Designing a minibinder for the WSC domain of sialate:O-sulfotransferase 1

The target is the WSC domain of human sialate:O-sulfotransferase 1. Its site is made mostly of strands and loops, with hydrophobic side chains bordered by charged ones.

Target sequence: TATYRGCFRLPENITHAFPSSLIQANVTVGTCSGFCSQKEFPLAILRGWECYCAYPTPRFNLRDAMDSSVCGQDPEAQRLAEYCEVYQTPVQDTRC

Starting binder, a helical protein of 75 residues: SKDVAEIERLVKKRQFKRAIREIRNLVMKILAAGPSEDDQKKLREIVRLLRLMARGSKKEQKKYGEQIVKLFRQI

A model of the two together, with the target as the first chain:
């Protein structure tokens, strides 16, 4: 089960830093969360055709959530957007 | 292929809005066919360039469109 954490701005200059990613014709919350949890990542990040996995980092701050209506736009707009939806996977972040 | 040639034609004619739409359509078509890991890497780069193209000046749109065509031809 994945918990929605919000809508966030996702600049193109940071996407290369995510430790794992995939691209699919139909990325869903289930497929992205499953992919990332299988790889032991606490965050699943969705944008258009893309799924990224992550740990929370200084370069990606969940406190900077955008208004939820920004991510509620139609799917075509989301594919080219500089924003993303972030979900917490069942994996607990045990790194200390 | 015919899809890549049409995209190239639209870019050369500076019809960037139509080119962007056709690039999106081709990305979806290739993704539905189940691309290799290497082709997936190329598709991620295409999508990155497409986002830059969608937000760029006309000069940038031409540059990014041409780069996208080159990448499609490697797939």
């Amino acid at each position: 089960t994945a918990t929605y954490r919000g809508c966030f701005r996702l600049p193109e200059n940071i996407t290369h830093a995510f430790p794992s990613s995939l691209i699919q014709a139909n990325v869903t919350v289930g497929t992205c969360s499953g992919f990332c949890s299988q790889k032991e990542f606490p965050l699943a990040i969705l944008r258009g055709w893309e799924c990224y996995c992550a740990y929370p980092t200084p370069r990606f701050n969940l406190r900077d959530a955008m208004d939820s209506s920004v991510c509620g736009q139609d799917p075509e707009a989301q594919r080219l957007a500089e924003y993303c939806e972030v979900y917490q996977t069942p994996v607990q972040d045990t790194r200390c | 292929s015919k899809d890549v040639a049409e995209i190239e034609r639209l870019v050369k004619k500076r019809q960037f809005k139509r080119a962007i739409r056709e690039i999106r359509n081709l990305v979806m078509k290739i993704l539905a066919a189940g691309p290799s890991e290497d082709d997936q890497k190329k598709l991620r780069e295409i999508v990155r360039l497409l986002r830059l193209m969608a937000r760029g000046s006309k000069k940038e749109q031409k540059k990014y469109g041409e780069q996208i065509v080159k990448l499609f031809r490697q797939i």

Initially, the binder's second helix lies against target W49 and A25, while its third helix reaches target I23, L80 and the acidic E12, E50 and E82. All structures are computed, and every change in binding is a model's estimate, not a measurement. Each step mutates the parent sequence, meaning the best design so far.

What does A54W do in the third helix, where the alanine only grazes target L80? Predicted affinity falls, and the mutation is dropped. The tryptophan rests against target A77, L80 and A81, but binder R55 loses its hydrogen bond to the L80 backbone, and binder R24 comes close to the similarly charged target R79. These costs may outweigh the added surface.

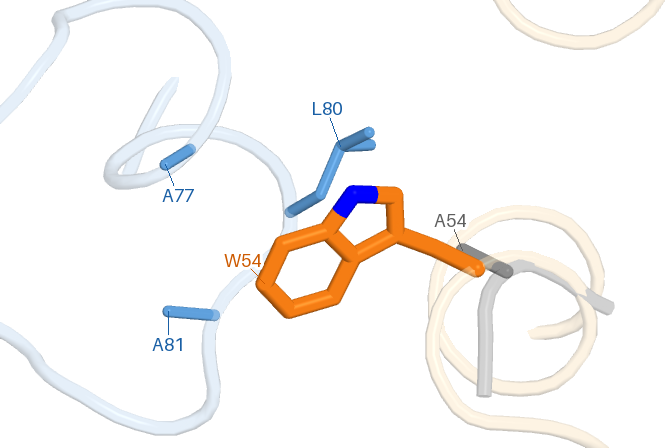
A54W beside target A77, L80 and A81, with the old side chain in gray, the new one in orange and target residues in blue. Here and below, any dashes link polar atoms that lie close in one sampled model; the text counts only contacts that most of the models share.

Binder L43, in the same helix, just brushes target I23, so how does L43Y fare? Predicted affinity stays about level, and leucine remains. Tyrosine makes no more of I23 than leucine does. Binder Q40 and R44 gain hydrogen bonds to the target while M28 and R55 lose contacts, which may amount to an even trade.

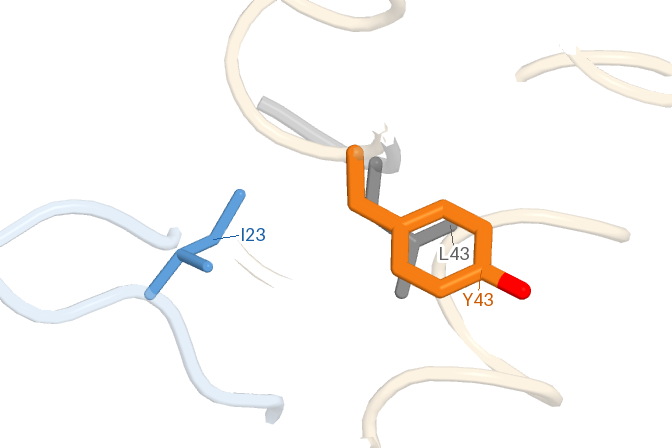
L43Y with target I23.

Does A32G matter, given that this second-helix alanine has only a glancing contact with target A25? The model sees little difference, so the parent sequence stands. Glycine is just as peripheral, suggesting that the methyl group contributes little. New contacts elsewhere, including a salt bridge from binder R21 to target E76, bring no evident benefit.

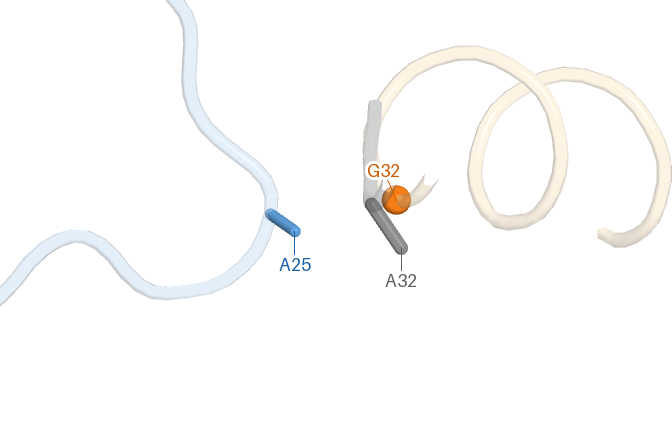
A32G with target A25.

What follows from Q40M, which replaces a third-helix glutamine lying against target I23? The predicted loss is large, and glutamine stays. The binder can no longer be placed reliably, so there are no contacts to explain the result. Methionine might seem a natural partner for isoleucine, but the polar amide may matter here.

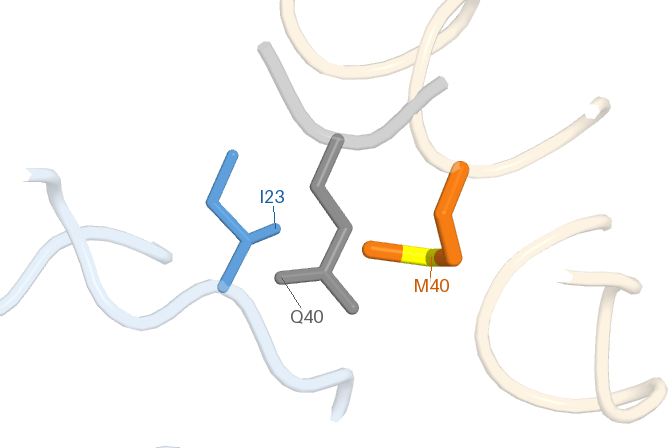
Q40M with target I23.

How does the complex respond to I20G, which removes a second-helix side chain that skims target L80? Its predicted stability hardly moves, and the mutation is not kept. Glycine has no consistent target contact, and binder R55 loses its hydrogen bond to the L80 backbone. Position 20 appears to contribute little directly to the interface.

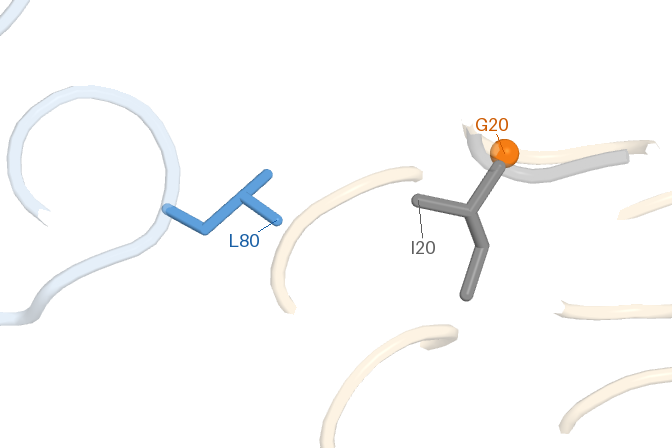
I20G with target L80.

Binder V27 sits against target W49 from the second helix, so what happens with V27W? This step is predicted to destabilize the complex severely and is discarded. No dependable binding arrangement emerges. A plausible reason is that the space beside W49 cannot hold another bulky indole ring.

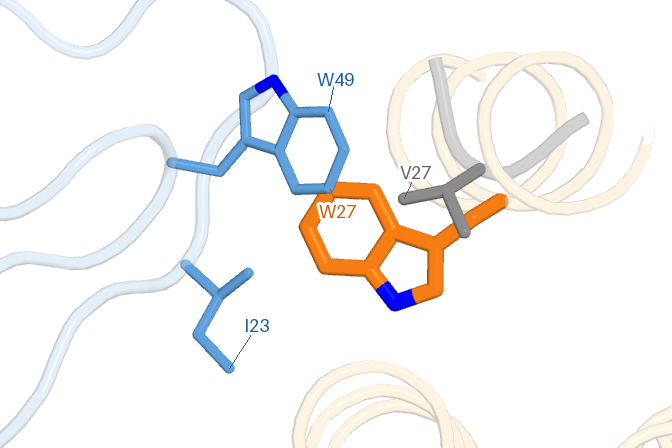
V27W with target I23 and W49.

And what of V27I, at that same contact with target W49? Predicted affinity is essentially unchanged, and the parent sequence keeps valine. Isoleucine also lies against W49, while binder R24 ends up near target R79. The position seems to have room for one extra carbon, though not for a tryptophan.

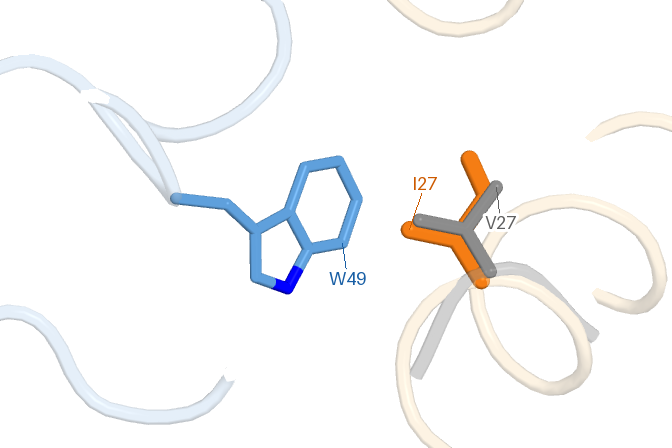
V27I with target W49.

What does M28L/R44T/R51W do? Binder M28 touches target W49 and R79, and binder R44 touches target I23. Binder R51 forms salt bridges with target E12 and E50, meets R47 and L80, and hydrogen-bonds to the R79 backbone. Predicted affinity falls sharply, and none of the mutations is kept. The model finds no reliable placement. Losing R51's charge pairing is a likely cause, but the step cannot separate the three mutations.

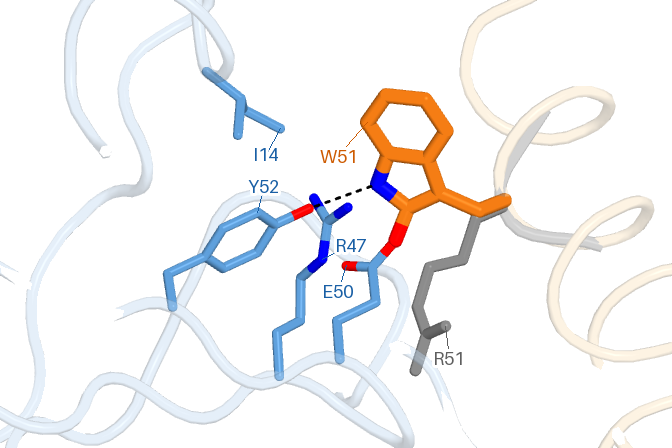
R51W with target I14, R47, E50 and Y52, the old binder overlaid on the new pose.

What comes of reversing a charge with R24E, where the second-helix arginine touches target W49 and L80 and forms a salt bridge with E76? Predicted affinity rises, and this variant becomes the parent sequence. Glutamate keeps the W49 contact and gives up the others. Elsewhere, binder R48 meets target E12, and binder R51 adds a hydrogen bond to the target A81 backbone. Since R24 approaches target R79 in some earlier variants, removing a positive charge here may relieve repulsion.

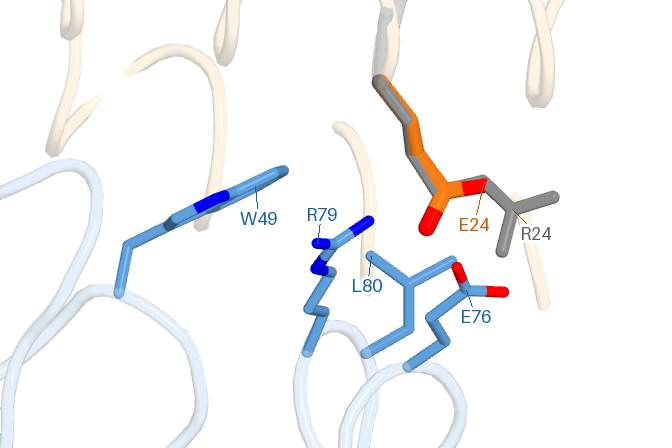
R24E with target W49, E76, R79 and L80.

Does K13Q have an effect from the first helix, where lysine makes no lasting target contact? The prediction is about the same, and lysine is retained. Glutamine does not engage the target either. Contacts from binder M28 to target R79 and from binder R48 to target E12 disappear, apparently at little cost.

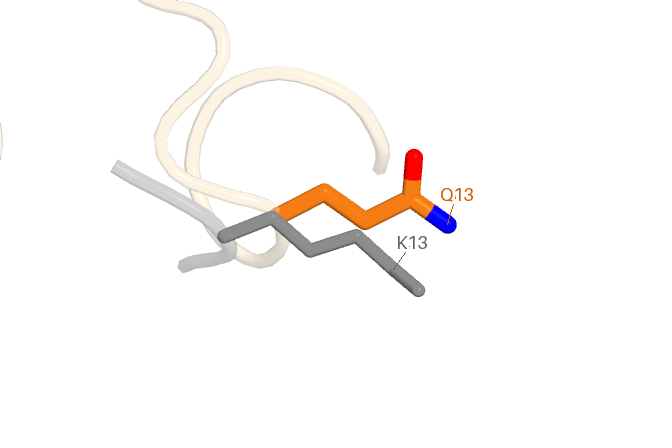
K13Q, with no target residue near enough to show.

How does V27I/M28Q/A32E fare along the second helix? Here valine touches target W49, methionine touches W49 and R79, and alanine grazes A25. The result is a predicted gain, and all three mutations enter the parent sequence. I27 stays against W49, and E32 remains marginal. Q28 rests on target A25 and hydrogen-bonds to its backbone, as well as to W49 and R79, while binder E24 gains a salt bridge with R79. An amide can both donate and accept hydrogen bonds, so this polar network is a plausible explanation. V27I alone was neutral earlier, but the credit cannot be assigned to any one mutation.

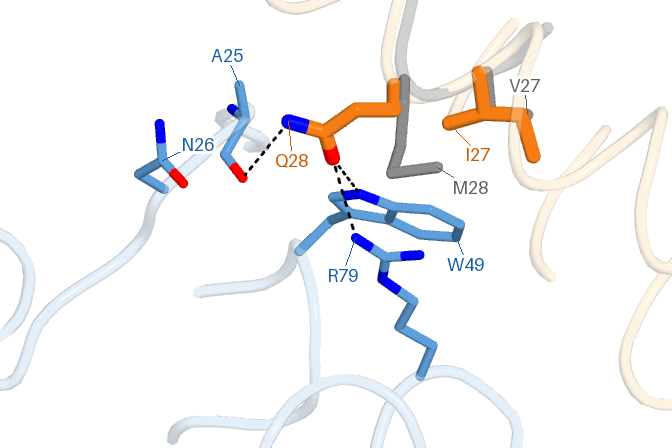
M28Q and V27I with target A25, N26, W49 and R79.

Binder R55, in the third helix, hydrogen-bonds to the target L80 backbone and pairs with E82, so what does R55I do? Predicted affinity holds roughly steady, and arginine stays. Isoleucine scarcely reaches E82, and binder Q28 loses its bond to the target A25 backbone. These polar contacts may be worth little overall, perhaps because water competes for them.

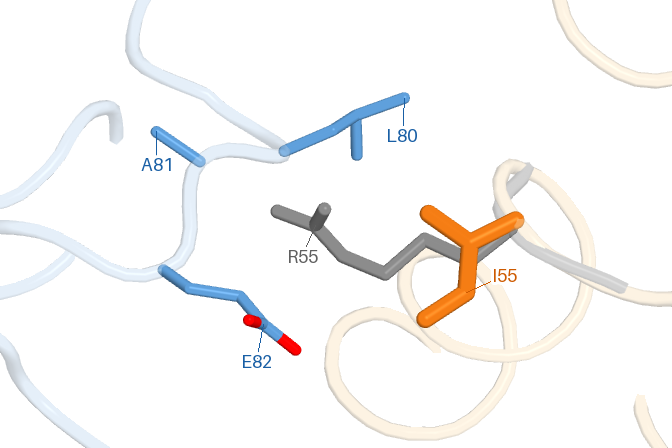
R55I with target L80, A81 and E82.

What about P35A, in the loop between the second and third helices, where proline has no regular contact with the target? It is predicted to stabilize the complex and joins the parent sequence. Alanine makes no regular contact either, so the contacts do not explain the gain. Releasing proline's backbone constraint might help the two helices settle.

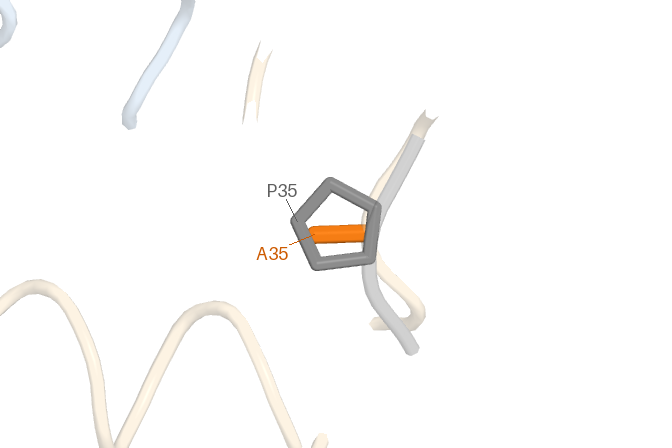
P35A, with no target residue near enough to show.

What happens with Q28M/L31G/Q40F? Binder Q28 touches target A25 and hydrogen-bonds to W49 and R79, binder L31 nestles among target I23, Q24, A25 and W49, and binder Q40 meets I23. A large predicted loss follows, leaving the parent sequence as it is. No trustworthy arrangement is found. Methionine at 28 was tolerated in the starting binder, so suspicion falls more on removing leucine's side chain and again making position 40 hydrophobic, although neither is isolated here.

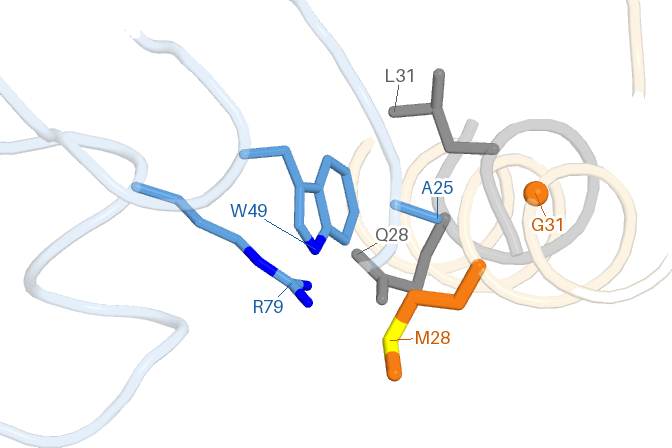
Q28M and L31G with target A25, W49 and R79, the old binder overlaid on the new pose.

Binder R44 lies against target I23 and hydrogen-bonds to S21 from the third helix, so how does R44L compare? There is no clear predicted gain or loss, and arginine is kept. Leucine preserves the I23 contact without the hydrogen bond, suggesting that a nonpolar chain is enough here.

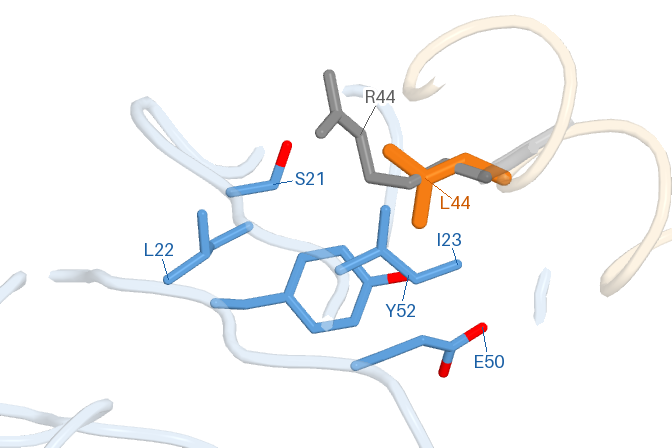
R44L with target S21, L22, I23, E50 and Y52.

The best design overall carries R24E/V27I/M28Q/A32E/P35A. Its predicted affinity is far above that of the starting binder, and its interface is modelled with confidence.

Final sequence: SKDVAEIERLVKKRQFKRAIREIENLIQKILEAGASEDDQKKLREIVRLLRLMARGSKKEQKKYGEQIVKLFRQI

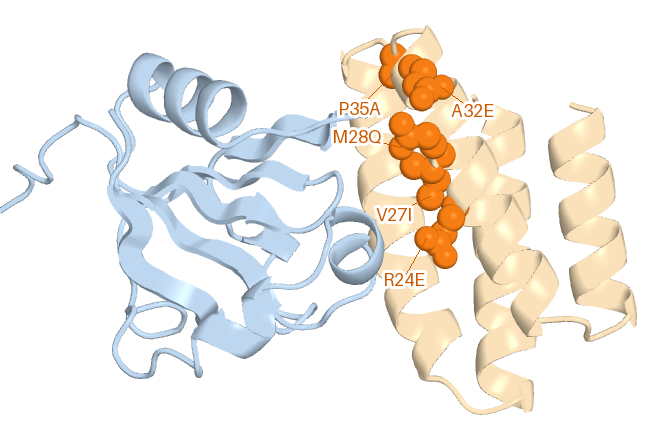
The whole final complex, with the target in pale blue, the binder in pale orange and side chains that differ from the start as orange spheres.

The predictions favor a binder that surrounds target W49 with moderately sized aliphatic side chains: valine or isoleucine at 27, leucine at 31 and valine at 47, though the last is never varied. Beside them, they favor glutamate at 24, which can pair with target R79, and glutamine at 28, which hydrogen-bonds to W49 and R79 but has support only as part of a combined step. In the binder's loop, alanine is preferred to proline at 35.

On the third helix, the favored design keeps glutamine at 40 against target I23, leucine at 50 against L80, and arginine at 51 to engage E12, E50 and the nearby backbone. Binder positions 44 and 55 are more forgiving, each accepting an aliphatic replacement. The predictions argue against tryptophan at 27 or 54, a return to arginine at 24, methionine at 40, and combinations that strip away L31 or R51.